Redesigning a small binder against a CaMKII association domain from bacteria

The target is a calcium/calmodulin-dependent protein kinase II association domain from a bacterial source, and the sequence shown may be one domain of a longer protein. In animals, the related domain gathers the kinase into large ring-shaped assemblies. The binder is a 65-residue minibinder, changed a few residues at a time. Each round edited the best design so far, called the baseline.

All structures and binding outcomes here were computed, not measured, and whether any of these designs really binds is unknown.

Target sequence: MTQYVSSPQFRLKLILPLIFGLTLTACAPEPEVHAAQISEDEIQNLFERWNQSLQTGDPAAVTANYASNAVLLPTVSNKVRTNHTEIEDYFVHFLELSPHGRIDERHISVNDGIAIDTGIYTFDVTKDGEQKQVQARYNFVYERQNDGEWLIVNHHSSAMPEVIVDEPELLEDMLIEG

Starting binder: MTPEEYFEEFLEAFKDNGDIEEAREILEEYLKDYGDGFDFFIDAIFTLDDPKEQQEFQRLFLEVR

Co-folded model of the target and the binder:
Amino acid sequence: MTQYVSSPQFRLKLILPLIFGLTLTACAPEPEVHAAQISEDEIQNLFERWNQSLQTGDPAAVTANYASNAVLLPTVSNKVRTNHTEIEDYFVHFLELSPHGRIDERHISVNDGIAIDTGIYTFDVTKDGEQKQVQARYNFVYERQNDGEWLIVNHHSSAMPEVIVDEPELLEDMLIEG
Amino acid sequence: MTPEEYFEEFLEAFKDNGDIEEAREILEEYLKDYGDGFDFFIDAIFTLDDPKEQQEFQRLFLEVR
Repeated sequence: MTQYVSSPQFRLKLILPLIFGLTLTACAPEPEVHAAQISEDEIQNLFERWNQSLQTGDPAAVTANYASNAVLLPTVSNKVRTNHTEIEDYFVHFLELSPHGRIDERHISVNDGIAIDTGIYTFDVTKDGEQKQVQARYNFVYERQNDGEWLIVNHHSSAMPEVIVDEPELLEDMLIEG
Repeated sequence: MTPEEYFEEFLEAFKDNGDIEEAREILEEYLKDYGDGFDFFIDAIFTLDDPKEQQEFQRLFLEVR
């Protein structure tokens, strides 16, 4: 005789718990936070975030892209900036020029919690309604912070060092006659 | 000397006379007195119209602390 009744109910019970168990285990997975890997597209977005912050006109907004222990070596100042106060002070002056940057050349390297973006960029700068361009070699080093945010820990910007000399004798005459 | 007086003396040496060593000395003394080249650099970029002069200025500025 039915060993203990309800053979169909045993099968139905097994199916229902398995379905619920699968549904419960299929609860939305945690967001995939990969502390070690940032994509090249995400690094490009870090530059765009920084560049857009320049256009706010707010030095504090720009400085927020930098870690508290960041170091800035700016193109147009000989002073190395080693804290937020000094970094913000640089951008108080730089933002007076309404700068807008673009990348001319980019090379990205990623290793664990460090991302390096190196290349050449150009800034359009404006003073008294006149626009000029300043081109520089750059290095952005980003580090993943404890909260998972990526911040600039090192930013170096340097002028283009090479001078094109058409005629050595002509150049020598200019320098010597001084 | 004021920042404006330094810049005018620099322009005379660098642009009018072509005396790069004097221009370098003036820029060095400016940086010694004021500690920051930002305003000087921007003034030069917006004053020097000749691309060759701008390149020479930027090279000189890079060479000076």

The modelled site on the target is mixed. One helix offers Y90, H93, F94 and L97, a ringed, mostly greasy surface. Neighboring strands bring V125, T126, K127, E130, K132, V134 and A159, so charge lies beside nonpolar patches. Loops add T75 to K79, R81, and M160 to E162. The binder faces this with helix 3, helix 4 and the loops beside them.

1. The edits were D19I in the binder's helix 1 and F38A in its helix 3. The pair was computed to be unfavorable, so the starting design remained the baseline. D19 had no steady contact with the target. F38 had packed against the target's V76, Y90, H93 and F94, with a backbone hydrogen bond to V76 as well. The model could not settle the variant's pose, so its new contacts can't be read. Alanine is probably too small to replace that packing.

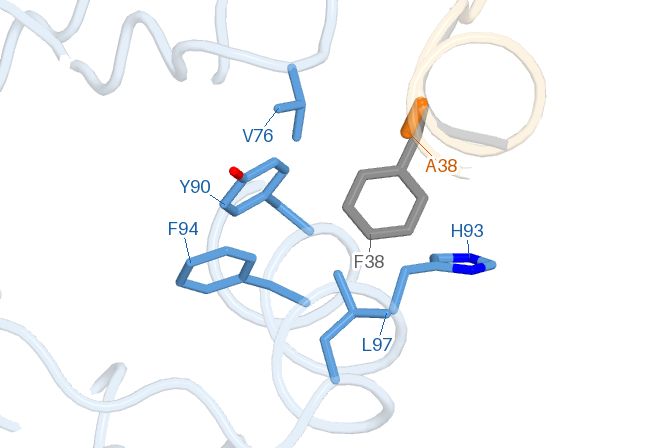
Close-up of F38A laid onto the earlier design's pose, with the old side chain gray, the new one orange, and the target's V76, Y90, H93, F94 and L97 blue. Throughout, dashed lines are the polar contacts of just the one model drawn; the discussion ignores those that don't recur across predictions.

2. Two neighbors on helix 4 were edited, F61W and L62N. Predicted affinity increased by a large margin, and the pair became the new baseline. F61 had packed on the target's V76 and L62 on P161. In the new model, W61's side chain hydrogen-bonded to the backbone of T75 and packed on S77, while N62's side chain hydrogen-bonded to the backbone of A159. Both new side chains can hydrogen-bond where the old ones could not, a likely reason for the gain, though the two were not separated.

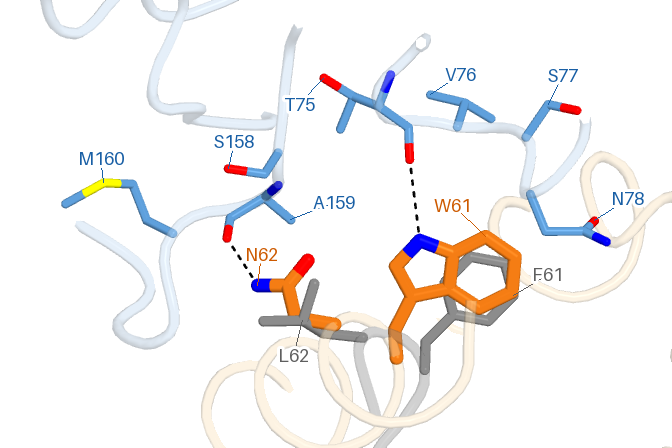
Close-up of F61W and L62N with the target's T75, V76, S77, N78, S158, A159 and M160.

3. This round paired N17E on helix 1 with K52E on helix 4. The change was predicted to be tolerated, with no real difference in affinity, and the baseline was kept. Neither position had a steady contact with the target before or after, which fits the flat result. The binder's Q58 picked up packing on P161, evidently without much effect.

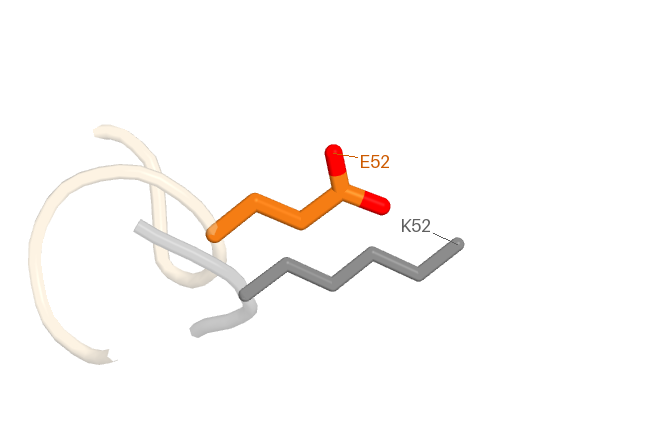
Close-up of K52E, with no target residue close enough to be drawn.

4. The edits were D36Y, in the loop before helix 3, and I45M, within that helix. Together they were predicted to be severely damaging and were dropped. D36 had hydrogen-bonded to the target's S77 and formed a salt bridge with R81, while I45 had packed on K132. No reliable pose emerged for the variant. Tyrosine carries no negative charge to pair with R81, which may account for part of the loss.

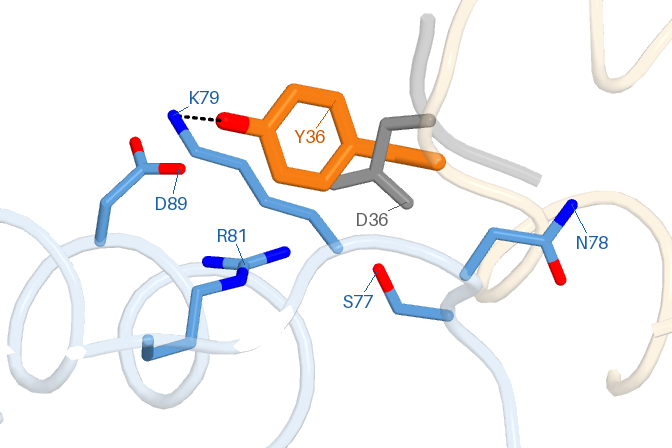
Close-up of D36Y with the target's S77, N78, K79, R81 and D89.

5. D36K was combined with F38D. Predicted affinity decreased sharply, and the baseline stood. The first edit replaced the acid that paired with the target's R81; the second replaced the ring packed among V76, Y90, H93 and F94. The variant's placement was too uncertain to show what took over. Lysine would bring positive charge toward positive R81, a plausible source of trouble, but the round can't divide the blame.

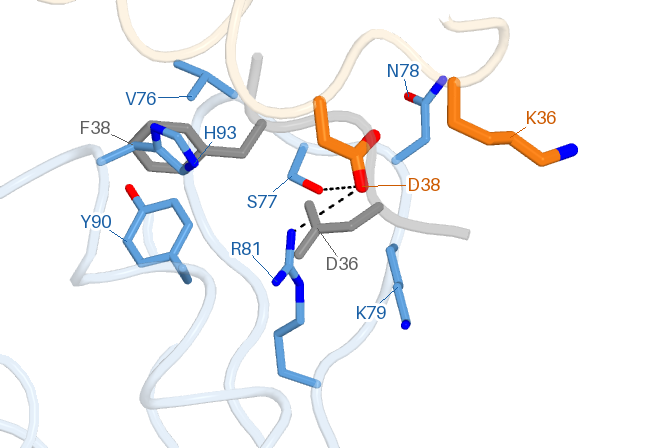
Close-up of D36K and F38D with the target's V76, S77, N78, K79, R81, Y90 and H93.

6. F46E on helix 3 was tried with N62M on helix 4. This was computed to be strongly unfavorable, and neither edit was carried forward. F46 had lain across the target's V125, T126, K127, E130 and K132, and N62 had held the backbone of A159. The model gave no dependable pose. Glutamate lacks the broad nonpolar ring that covered this strand surface, which probably hurt.

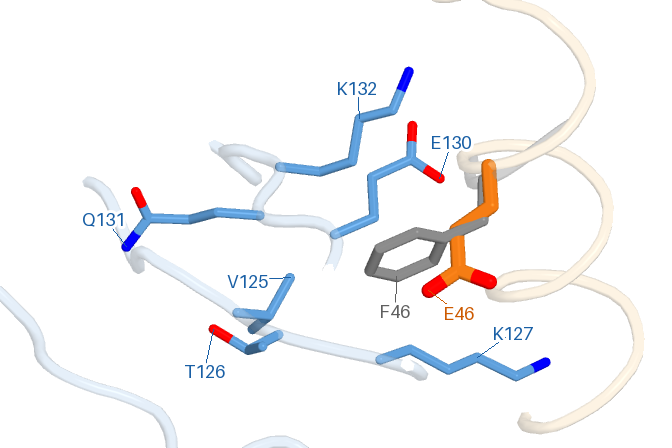
Close-up of F46E laid onto the earlier design's pose, with the target's V125, T126, K127, E130, Q131 and K132.

7. Three edits came together: F41I on helix 3, and K52E and E53V on helix 4. The set was predicted to be damaging, and the baseline did not change. F41 had packed on the target's V76, V134 and A159; I41 kept only V76. Positions 52 and 53 touched nothing steadily. Elsewhere, I45 gained V134 and W61 gained N78, while Q55 lost E162 and R59 lost P161. With gains and losses mixed, the contacts don't settle the cause.

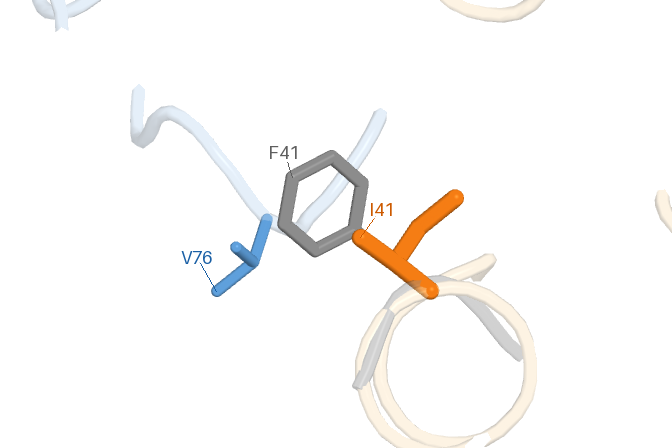
Close-up of F41I, the old binder laid onto the new pose, with the target's V76.

8. K52E returned, now beside Q58L, both on helix 4. Predicted affinity was essentially unchanged, so the baseline stayed. Position 52 still made no steady contact. Q58 had packed on the target's A159, and L58 packed on both A159 and P161. Against that, F41 lost A159 and Q55 lost E162. The added nonpolar contact may simply have been offset by those losses.

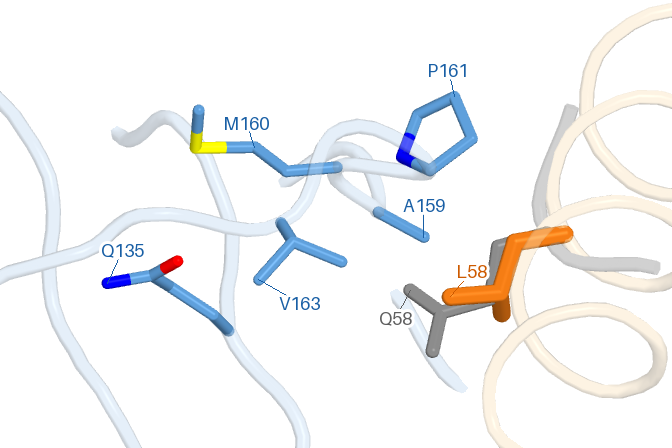
Close-up of Q58L with the target's Q135, A159, M160, P161 and V163.

9. The edits were F41L on helix 3 and N62S on helix 4. They were computed to be far less favorable than the baseline, which was retained. F41 had covered the target's V76, V134 and A159, and N62 had bonded to A159's backbone. The variant had no trustworthy pose. Serine is polar too, but shorter than asparagine, so it may not have reached that backbone.

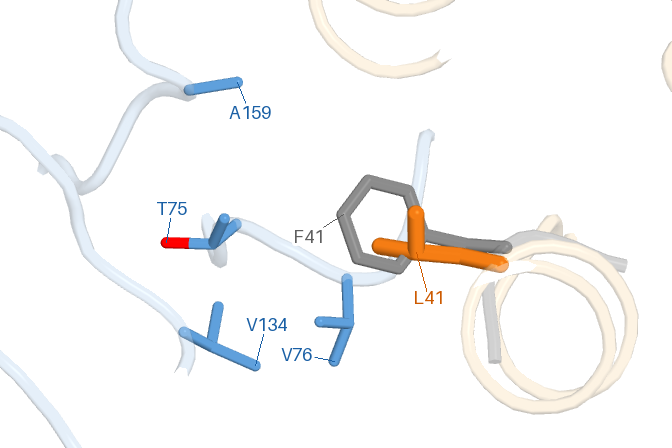
Close-up of F41L with the target's T75, V76, V134 and A159.

10. This round joined F38Y on helix 3 with R59Q and N62K on helix 4. The trio was predicted to be highly damaging and went no further. F38 had packed on the target's V76, Y90, H93 and F94, R59 on P161, and N62 had bonded to the backbone of A159. Again the pose was unreliable. Tyrosine keeps the ring but adds a polar hydroxyl, which may sit poorly in this mostly nonpolar spot.

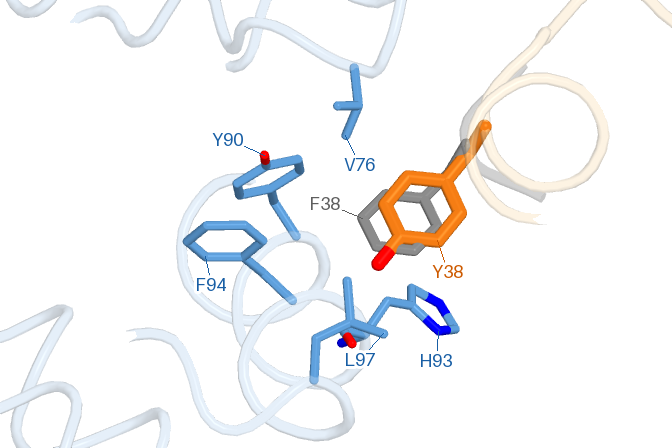
Close-up of F38Y with the target's V76, Y90, H93, F94 and L97.

11. Helix 3 took F41H and F46L, and the loop after it took D49S. Predicted affinity fell steeply, leaving the baseline in place. F41 and F46 had both packed on the target, F46 over the strand residues from V125 to K132. D49 had formed a salt bridge with K132, despite lying near the like-charged E130. No clear pose was found. Serine has no charge to keep the K132 pairing, one likely cost among three edits.

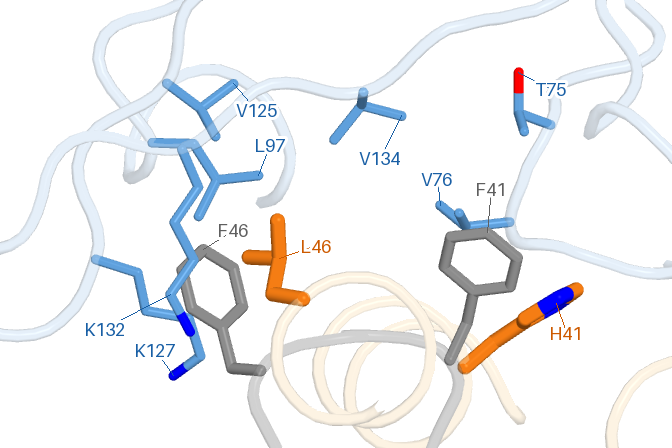
Close-up of F41H and F46L with the target's T75, V76, L97, V125, K127, K132 and V134.

12. F41I came back, this time with Q54L on helix 4. The combination was predicted to be advantageous and became the new baseline. I41 again packed on the target's V76 alone, giving up V134 and A159. Q54 had only grazed K132, and L54 made no steady contact. W61 gained packing on N78. These contacts don't explain the improvement well. F41I had also been part of a losing set, so its partners appear to matter.

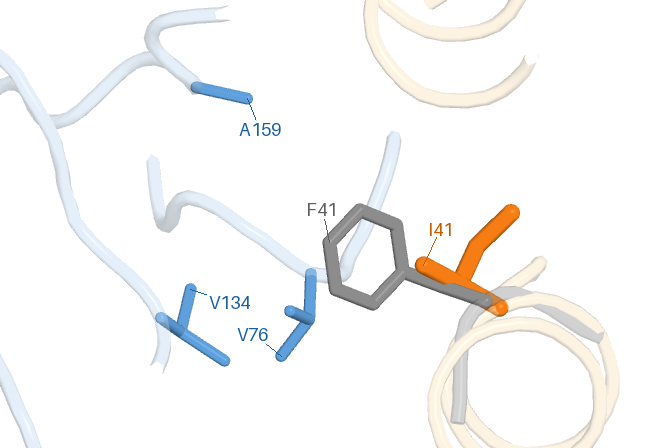
Close-up of F41I with the target's V76, V134 and A159.

13. F38D and F46S on helix 3 were joined by R65Y at the binder's C-terminal end. The result was computed to be heavily unfavorable, and the baseline held. R65's side chain had hydrogen-bonded to the backbone of the target's P74 and S157 while packing on N78 and S158. The variant's pose was not credible enough to read. Losing two large nonpolar rings from helix 3 is a probable cause, though R65Y may have contributed.

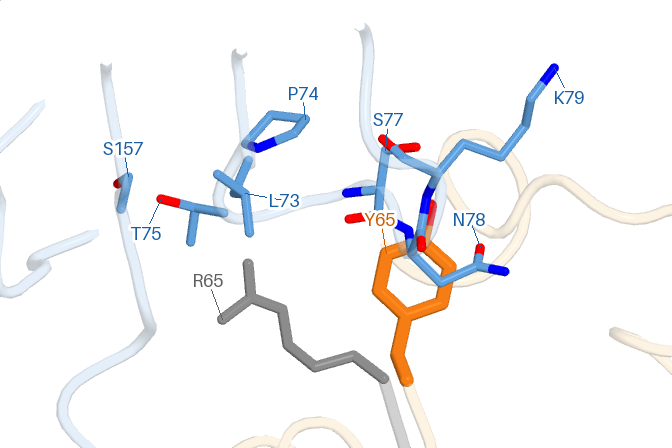
Close-up of R65Y laid onto the earlier design's pose, with the target's L73, P74, T75, S77, N78, K79 and S157.

14. D16E on helix 1 was combined with E53V and Q58L on helix 4. Predicted affinity increased, and all three edits entered the baseline. Positions 16 and 53 had no steady contact before or after. Q58 had packed on the target's A159 and P161, whereas L58 packed on P161 alone. A nonpolar side chain may suit that proline better than a polar one, but Q58L had made no difference in its earlier pairing, so the gain can't be assigned.

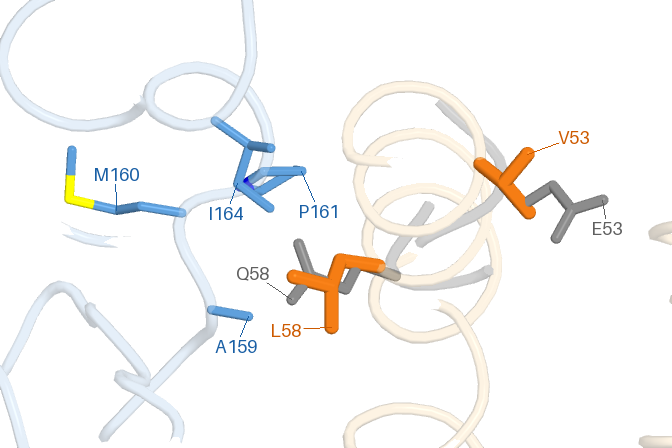
Close-up of Q58L and E53V with the target's A159, M160, P161 and I164.

15. The edits were F46H on helix 3 and N62F on helix 4. They were predicted to be very damaging, and the baseline was unchanged. F46 had packed on the target's V125, T126, K127, E130 and K132, and N62 had bonded to A159's backbone. No firm pose came out of the model. Phenylalanine's side chain cannot form the hydrogen bond that asparagine made, which probably counted against it.

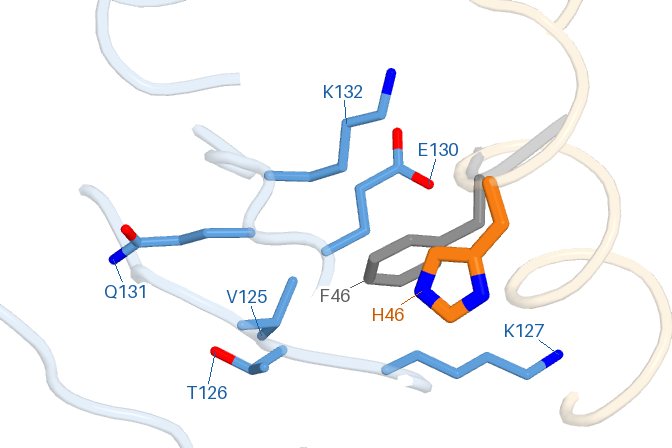
Close-up of F46H laid onto the earlier design's pose, with the target's V125, T126, K127, E130, Q131 and K132.

16. L31Y on helix 2 was paired with R65A at the C-terminal end. The pair was computed to be much worse than the baseline and was set aside. Y31 packed on the target's N78, which L31 had hardly reached, and A65 kept N78 but lost R65's other contacts. The whole pose shifted: G35 lost its backbone bond to N78, L58 lost P161, and D36 lost its salt bridge with R81, though D36 gained contacts with S77 and N78. Losing that charge pair likely weighed on the result.

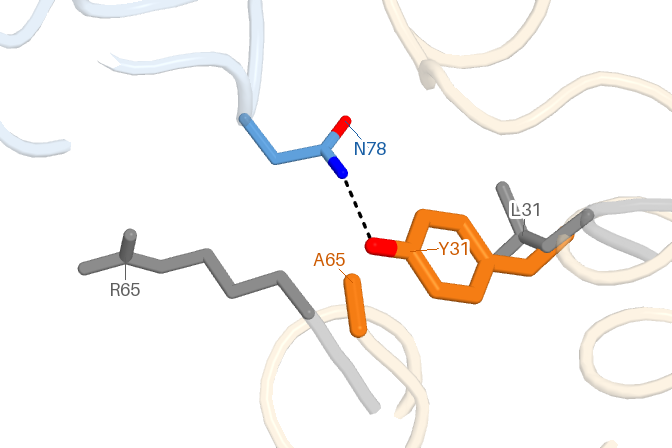
Close-up of L31Y and R65A, the old binder laid onto the new pose, with the target's N78.

17. L58I on helix 4 was tried with R65I at the C-terminal end. It was predicted to be advantageous, and both edits were carried forward. I58 packed on the target's A159, M160 and P161, where L58 had met only P161. I65 kept packing on N78 but gave up the hydrogen bonds to P74 and S157, and W61 lost its contacts with T75 and N78. The wider nonpolar contact at 58 may have outweighed those losses.

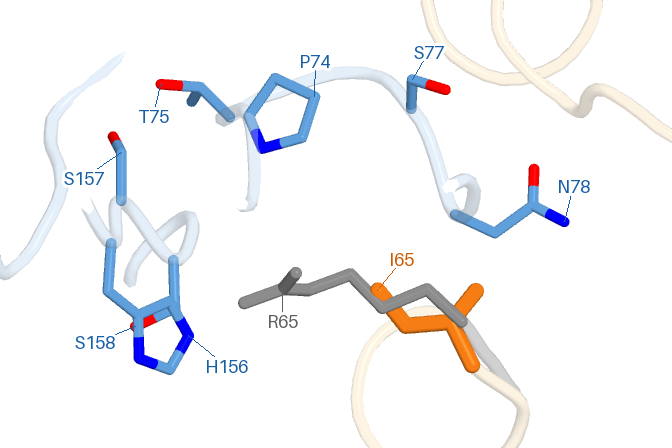
Close-up of R65I with the target's P74, T75, S77, N78, H156, S157 and S158.

The design from round 17 was the overall best, with predicted affinity far above that of the starting binder.

Final binder: MTPEEYFEEFLEAFKENGDIEEAREILEEYLKDYGDGFDFIIDAIFTLDDPKVLQEFIRLWNEVI

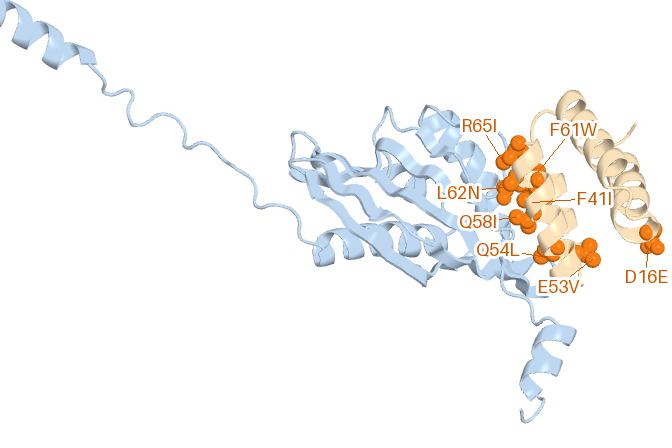
The whole final complex, target pale blue and binder pale orange, with the side chains that differ from the start as orange spheres.

What does this target want from a binder? The predictions favor large nonpolar rings at two helix 3 positions. F38 sits against the target's V76, Y90, H93 and F94, and F46 covers V125 to K132. Alanine, aspartate and tyrosine at 38, and glutamate, leucine, serine and histidine at 46, all appeared in losing sets. Each had companions, so the evidence is consistent rather than isolated.

Charge should be matched. D36 pairs with the target's R81, and D49 with K132; edits that removed either acid came in sets that fell sharply. D43 pairs with K127 in the final model but was never tested.

On helix 4, the predictions favor asparagine at 62, where its side chain bonds to the backbone of A159. Methionine, serine, lysine and phenylalanine there all came in losing combinations. Tryptophan at 61 arrived with N62 in a large gain, and its own share is unknown. Position 58 seems to suit a nonpolar side chain facing A159, M160 and P161.

Some positions depend on company. Isoleucine at 41 appeared in both a losing and a winning set, while leucine and histidine there appeared only in losing ones. At 65, isoleucine was part of a gain, but alanine and tyrosine were part of large losses. K52E, which touched nothing, made no difference in two of its three sets. The main things to avoid are shrinking or charging the helix 3 rings, losing the acids that face R81 and K132, and giving up the asparagine at 62.